Engineer: An isoleucine on one of the target's helices, a short way along from a run of acidic residues, marks this site. The target is Rpo5, a subunit of archaeal DNA-directed RNA polymerase, and the binder is an 89-residue minibinder.

Target sequence: MKKIDPTHHELVPEHVVLEEEEVEDLLQIYNITRDKLPLIKAADPVVKAIGARPGQVVKIIRRGSPAGEAVTYRLIIK

Starting binder: SSLSESQVEALAKMSARKMIRGILIILRNMIIENGEEPLTMGDYEYLFQQSKEEYARLENEGASKEEIAQKVFDFALDLIDEIRAAKNQ

Predicted structure:
């Protein structure tokens, strides 16, 4: 039986871990603190599969909706 | 709107990453002061990535740091107009 890789499932959006410098740049430019970001748990299957850890920020890219491509950012928490 | 001479001088002393960050902070402050619709965090990520490419292009063409600061600012300002136009469709 083939194991399902959650990062390659057709209905799972792309998750990309941002570099720490990029996160700091975006937070300063947008003028928010890290705690104002929406959250995602480290236990999330996709977060685990890409090896991301609490404190990192993931960019989530959703494609194929009628509105086109949507991008969100989430802070990984325990 | 445009960068002041003192802003250009300050930006010209920065690394590429810090210069682009500074430019985008200036533009965000102008947006707020003018009462314009805010850009999203994703819009700023896009602006940052595109500005890095423009910076590199200008650097390869031999532009001075002062020239790069002004031209990247103008580039980012134009790109903001394009972002807004795309959202209104």
């Amino acid at each position: 039986m083939k194991k399902i890789d959650p990062t390659h499932h057709e209905l799972v959006p792309e998750h990309v871990v941002l570099e720490e410098e990029e996160v700091e740049d975006l937070l300063q430019i947008y003028n928010i603190t890290r705690d104002k970001l929406p959250l995602i748990k480290a236990a999330d299957p996709v977060v685990k599969a890409i090896g991301a850890r609490p404190g990192q920020v993931v960019k989530i890219i959703r494609r194929g909706s009628p509105a086109g491509e949507a991008v969100t950012y989430r802070l990984i928490i325990k | 709107s445009s960068l002041s001479e003192s802003q250009v001088e300050a930006l010209a002393k920065m690394s590429a990453r810090k210069m682009i960050r500074g430019i985008l902070i200036i533009l965000r402050n102008m947006i707020i002061e003018n009462g314009e619709e805010p850009l999203t965090m994703g819009d700023y990520e896009y602006l940052f990535q595109q500005s890095k490419e423009e910076y590199a292009r200008l650097e390869n063409e031999g532009a001075s740091k002062e020239e790069i600061a002004q031209k990247v600012f103008d580039f980012a300002l134009d790109l903001i107009d394009e972002i807004r136009a795309a959202k209104n469709q």

How do they meet?

Analyst: All structures and binding outcomes here are computed predictions, not measurements. The binder's second and third helices lie around that isoleucine, the target's Ile29. The second also faces the target's Glu21 and Asp25, while the third reaches its Leu26, Tyr30 and Tyr73.

Engineer: The starting design is our reference. The first round is Tyr44→Phe, where the binder's tyrosine rests against the target's Ile29 and Tyr30. What happens?

Analyst: It is expected to hurt badly, and no reliable pose emerges. Only a hydroxyl is removed, so that group may matter, though the contacts don't show why.

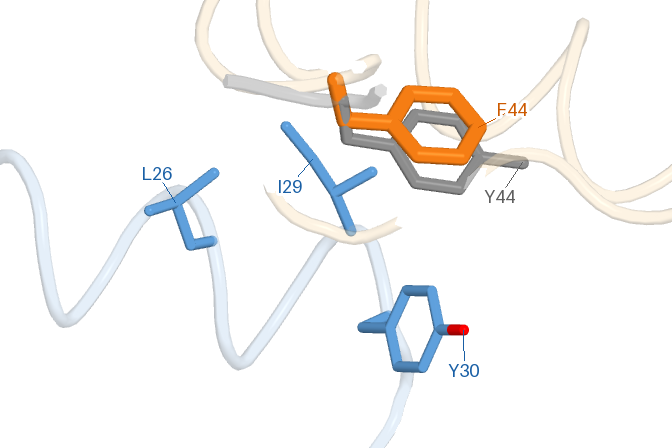
Tyr44→Phe near Leu26, Ile29 and Tyr30, with the old side chain gray, the new one orange and target residues blue. In every panel, a dashed line is a polar contact in that particular model; the text counts only contacts that most of the models share.

Engineer: The binder's Ile25 also touches the target's Ile29. What about Ile25→Phe?

Analyst: That is expected to hurt, and the binder's placement becomes uncertain. A rigid ring may be awkward in the space beside Ile29.

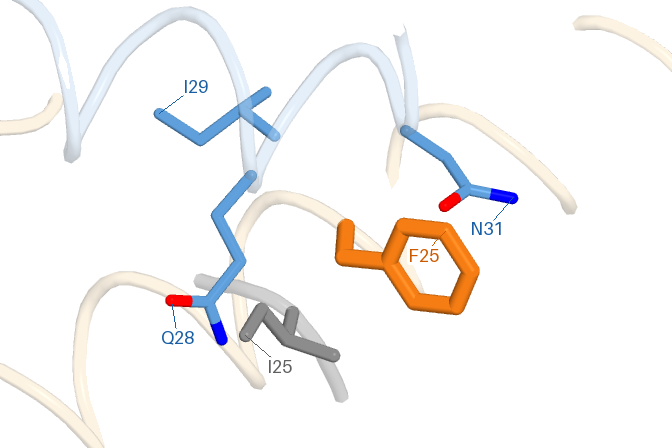
Ile25→Phe beside the target's Gln28, Ile29 and Asn31.

Engineer: Next is Arg21→Asn. This arginine lies against the target's Asp25 and Gln28, with a salt bridge to the first and a hydrogen bond to the second.

Analyst: Expect it to hurt severely. The complex has no dependable pose. Asparagine is short and neutral, so it probably cannot replace the arginine's reach or charge.

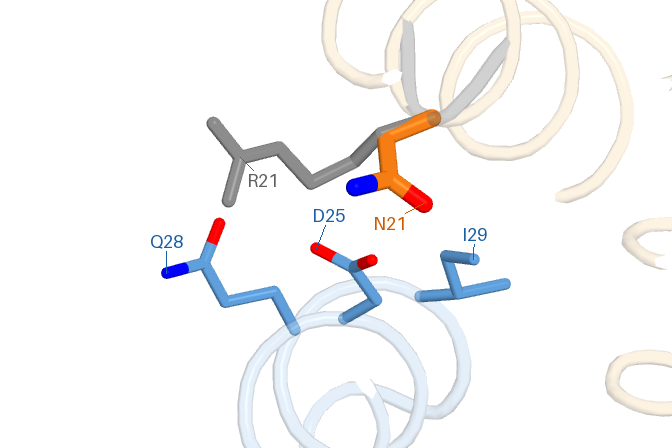
Arg21→Asn, overlaid on the earlier pose, with the target's Asp25, Gln28 and Ile29.

Engineer: And Arg21→Tyr + Tyr44→Met, changing both that arginine and the tyrosine against the target's Ile29 and Tyr30?

Analyst: The pair is expected to hurt greatly, leaving the docking unresolved. A positive charge and an aromatic ring go at once, so neither edit can be blamed alone.

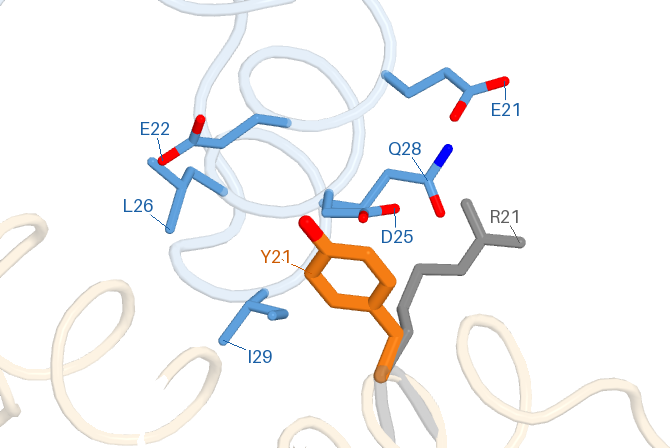
Arg21→Tyr, overlaid on the earlier pose, with target residues including Glu21, Asp25, Gln28 and Ile29.

Engineer: The binder's Phe48 sits against the target's Asp25 and Ile29. How does Phe48→His fare?

Analyst: It is expected to hurt a great deal, with no trustworthy pose. Histidine keeps a ring but adds polar nitrogens, which may be costly to bury beside Ile29.

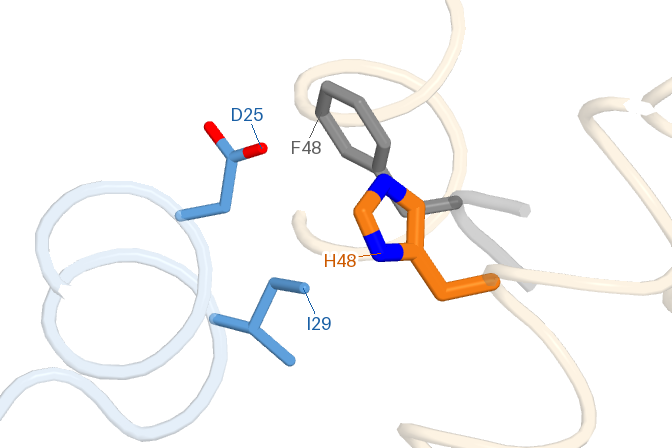
Phe48→His near the target's Asp25 and Ile29.

Engineer: What of Gln49→Asn? The glutamine only grazes the target's Glu22.

Analyst: This is expected to help, and it becomes the reference. Asn49 keeps the amide on a shorter side chain and still just brushes Glu22, so the contacts leave the gain unexplained.

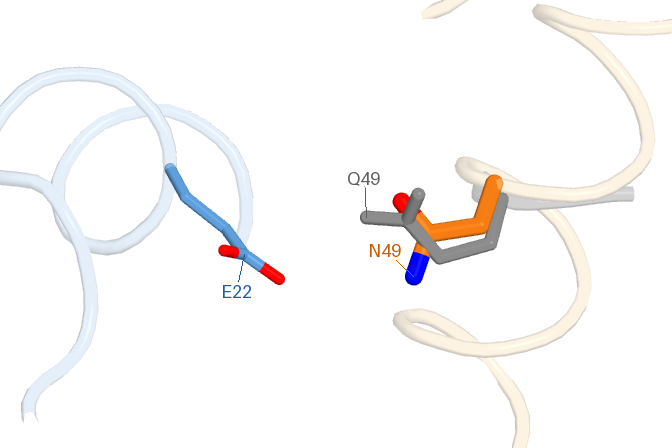
Gln49→Asn beside the target's Glu22.

Engineer: Now Phe48→Leu, again replacing the ring against the target's Asp25 and Ile29.

Analyst: The edit is expected to help, and it joins Asn49 in the reference. Leu48 settles against the target's Leu26, while the binder's Arg17 gains a salt bridge to Glu24. A smaller, still nonpolar side chain may let the helices seat more comfortably.

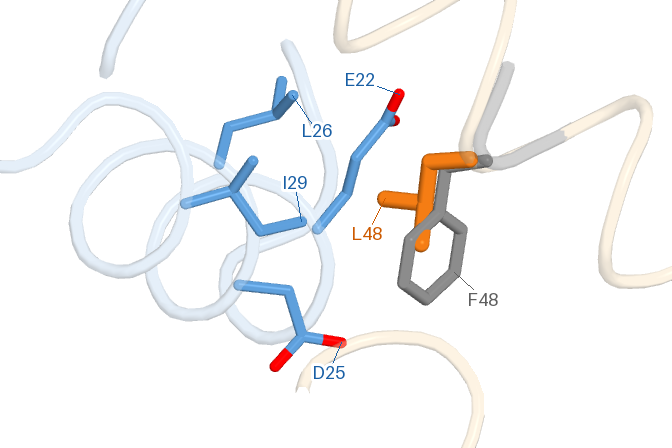
Phe48→Leu among the target's Glu22, Asp25, Leu26 and Ile29.

Engineer: Then Arg28→Leu + Met41→Glu. In the reference, Arg28 hydrogen-bonds to the backbone of the target's Ile29 and touches Asn31. Met41 nestles among the target's Leu26, Tyr30, Leu37 and Tyr73.

Analyst: Together they are expected to hurt heavily, and no clear pose survives. Leucine's side chain cannot donate that hydrogen bond, and glutamate brings charge into a hydrophobic patch. Either could be responsible.

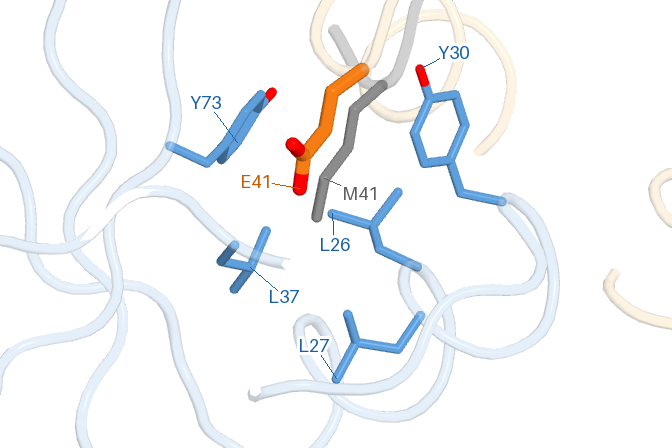
Met41→Glu, overlaid on the earlier pose, with the target's Leu26, Leu27, Tyr30, Leu37 and Tyr73.

Engineer: What does Ile25→Met do to the binder's contact with Ile29?

Analyst: It is expected to make little difference, so the reference keeps isoleucine. Met25 touches the target's Gln28 as well as Ile29, but the binder's Arg28 loses its backbone hydrogen bond to Ile29, and those changes may cancel. A flexible chain seems easier to accommodate here than phenylalanine's ring.

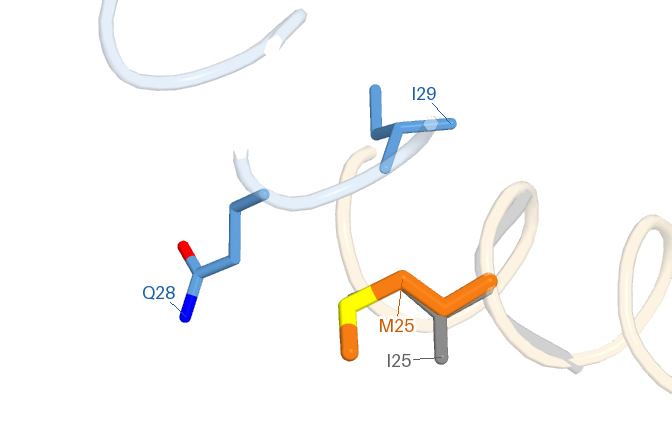
Ile25→Met beside the target's Gln28 and Ile29.

Engineer: The binder's Leu48 leans on the target's Leu26. What about Leu48→Met?

Analyst: That is expected to hurt sharply. Met48 touches the target's Glu22, Asp25 and Leu26, while the binder's Arg21 loses a contact it has with Ile29 in the reference. The longer chain may crowd the acidic residues and disturb the fit, so touching more of the target need not be an advantage.

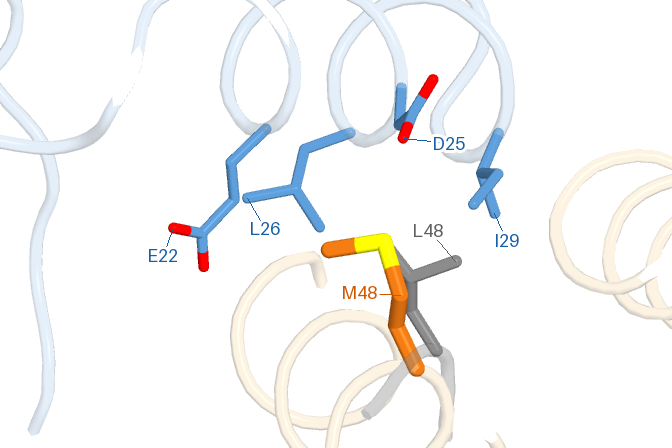
Leu48→Met among the target's Glu22, Asp25, Leu26 and Ile29.

Engineer: And Leu48→Gln, at that same contact with Leu26?

Analyst: It is expected to hurt markedly, with the binder's position left in doubt. Like histidine, glutamine puts polar atoms near nonpolar target side chains. Given the methionine result, shape probably matters here as well as polarity.

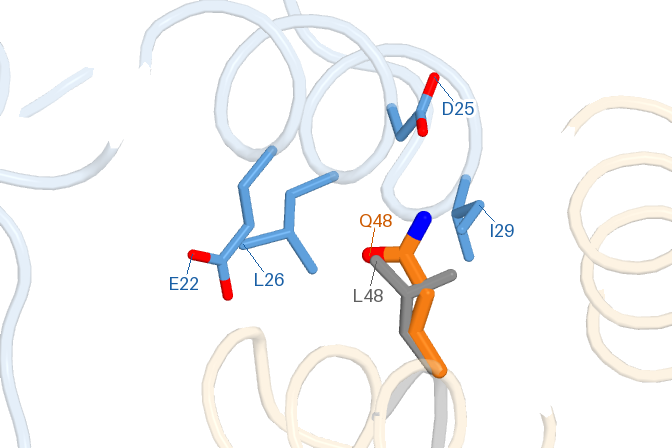
Leu48→Gln, overlaid on the earlier pose, with the target's Glu22, Asp25, Leu26 and Ile29.

Engineer: Next comes Arg28→Trp, replacing the arginine that bonds to the target's Ile29 backbone and touches Asn31.

Analyst: By itself it is expected to hurt badly, and no convincing pose appears. Tryptophan can donate a hydrogen bond, but its stiff rings probably cannot reach the backbone carbonyl as a flexible arginine does.

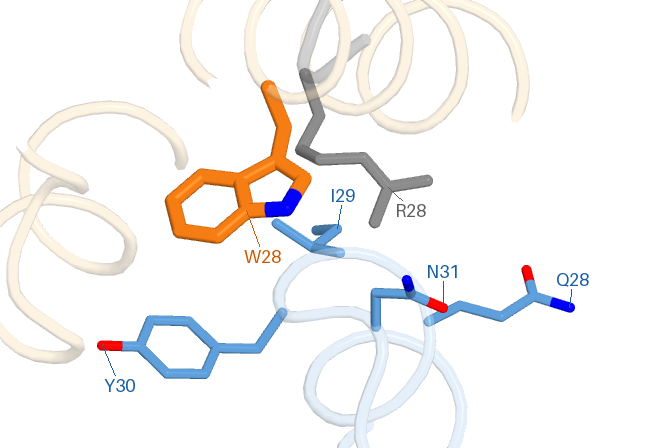
Arg28→Trp near the target's Gln28, Ile29, Tyr30 and Asn31.

Engineer: What about Arg28→Tyr + Leu39→Met? That changes the same arginine, along with a binder loop leucine that only skims the target's Tyr30.

Analyst: The combination is expected to hurt severely, and the arrangement is uncertain. Losing the arginine is a plausible cause, given the tryptophan result, but Met39's share cannot be separated.

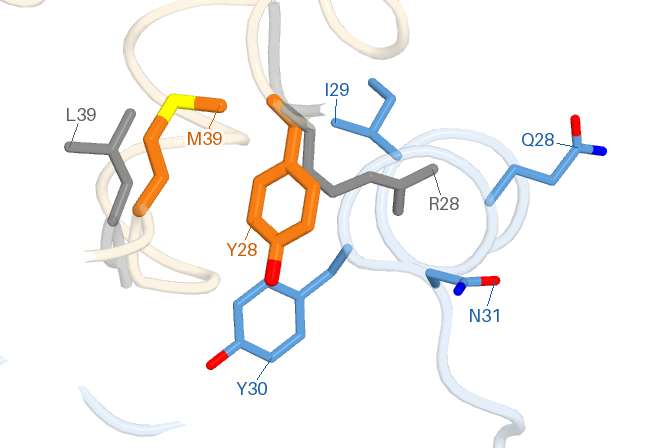
Arg28→Tyr + Leu39→Met, overlaid on the earlier pose, with the target's Gln28, Ile29, Tyr30 and Asn31.

Engineer: The binder's Leu24 is another residue against Ile29. How does Leu24→Phe do?

Analyst: Expect it to hurt greatly. There is no reliable pose to inspect, but the space beside Ile29 may be too closely fitted for a ring.

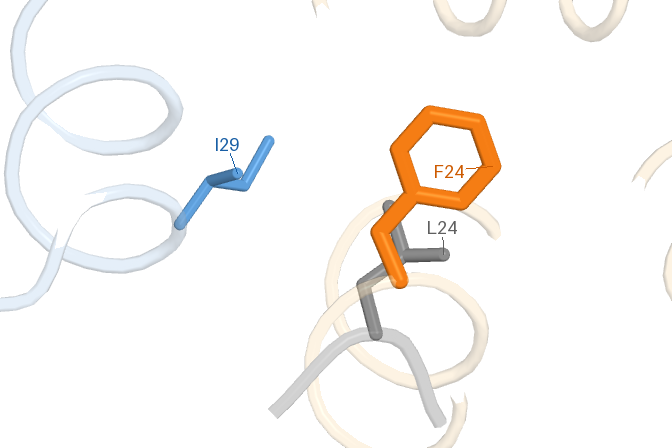
Leu24→Phe beside the target's Ile29.

Engineer: Now Arg21→His. In the reference, the arginine touches the target's Asp25, Gln28 and Ile29, keeping its salt bridge and hydrogen bond.

Analyst: It is expected to hurt a great deal. His21 hydrogen-bonds to both Asp25 and Gln28, but makes no salt bridge. The binder's Arg17 also loses its bridge to Glu24 and its packing on Asp25, and the binder's Ile25 comes away from Ile29. As with asparagine, a shorter, mostly neutral side chain seems a poor substitute.

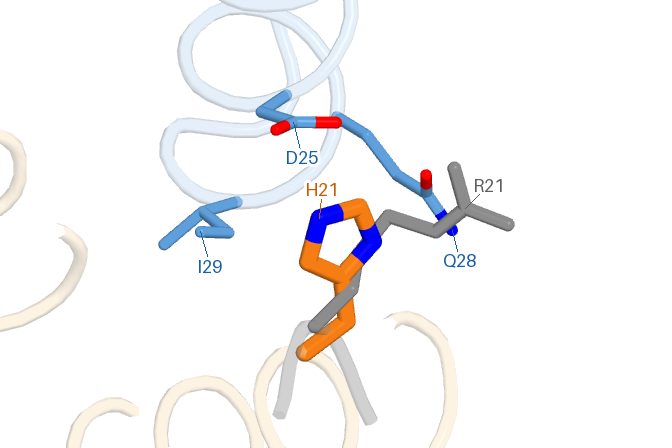
Arg21→His near the target's Asp25, Gln28 and Ile29.

Engineer: And Leu24→Met, at the leucine touching the target's Ile29?

Analyst: That edit is expected to hurt heavily, with no settled pose. Methionine and phenylalanine are both nonpolar, which suggests that leucine's compact, branched shape is what suits this spot.

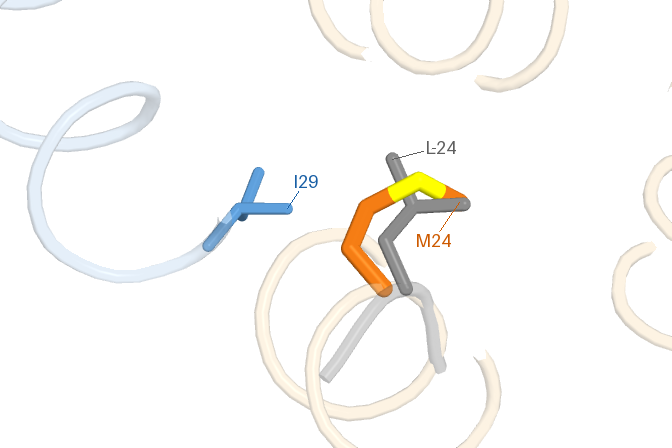
Leu24→Met, overlaid on the earlier pose, with the target's Ile29.

Engineer: Consider Arg17→Trp + Tyr44→Asn. Arg17 forms salt bridges with the target's Glu21, Glu24 and Asp25, and Tyr44 rests on its Ile29 and Tyr30.

Analyst: These are expected to hurt sharply, and the docking is unresolved. Charge pairing and aromatic packing are presumably both lost, but the round cannot tell us which matters more.

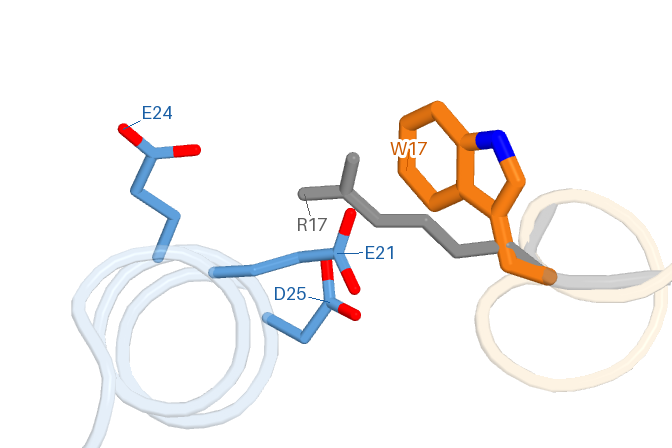
Arg17→Trp, overlaid on the earlier pose, with the target's Glu21, Glu24 and Asp25.

Engineer: What about Gly42→Ala + Tyr46→Phe? The glycine hardly reaches the target's Tyr73, and the binder's Tyr46 has no consistent target contact.

Analyst: The pair is expected to help, and both enter the reference. Ala42 meets Val71 and Tyr73 on a target strand, while Phe46 still makes no lasting contact. The binder's Asn49 gains a hydrogen bond to Glu22, and Leu48 leaves Leu26. Alanine's methyl may fill a small gap and steady the helix, but neither edit is tested alone.

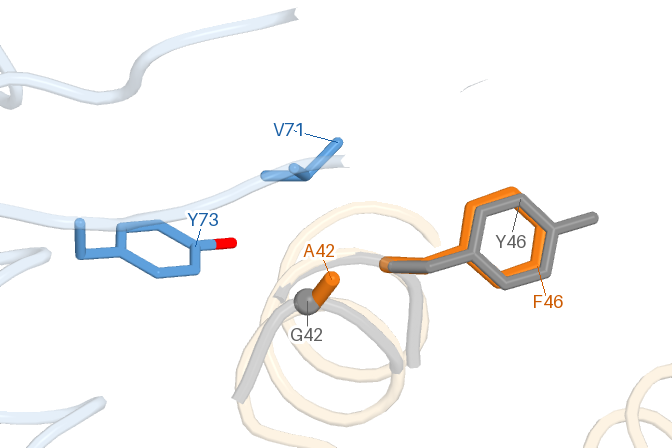
Gly42→Ala + Tyr46→Phe, with the target's Val71 and Tyr73.

Engineer: Which design comes out best overall?

Analyst: The current reference, carrying Gly42→Ala + Tyr46→Phe + Phe48→Leu + Gln49→Asn. It is predicted to bind far better than the start, and its modelled interface is confident.

Final binder: SSLSESQVEALAKMSARKMIRGILIILRNMIIENGEEPLTMADYEFLLNQSKEEYARLENEGASKEEIAQKVFDFALDLIDEIRAAKNQ

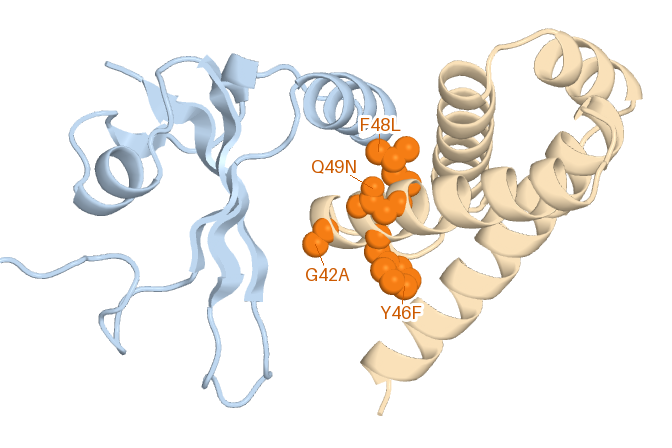
The whole final complex, with the target pale blue, the binder pale orange and side chains that differ from the start as orange spheres.

Engineer: So what does this target want from a binder?

Analyst: The predictions favor a closely fitted, largely nonpolar cradle around the target's Ile29, formed in the final design by the binder's Leu24, Ile25, Tyr44 and Leu48. Leucine does best of the residues tried at 24 and 48, position 44 prefers tyrosine with its hydroxyl, and 25 accepts isoleucine or methionine.

Around that cradle, they favor long, positive side chains: the binder's Arg21 for the target's Asp25 and Gln28, and Arg28 for the backbone of Gln28 and Ile29. Arg17 pairs with the acidic run and Met41 covers the hydrophobic patch, though both are changed only alongside other edits. The binder's Glu45, never varied, bonds to the target's Lys59 and Tyr73. At the edge, the favored design has a small Ala42 against Val71 and Tyr73 and a short Asn49 toward Glu22.

The predictions argue against phenylalanine at binder positions 24, 25 and 44, methionine at 24 and 48, polar side chains at 48, and trading Arg21 or Arg28 for something shorter or stiffer.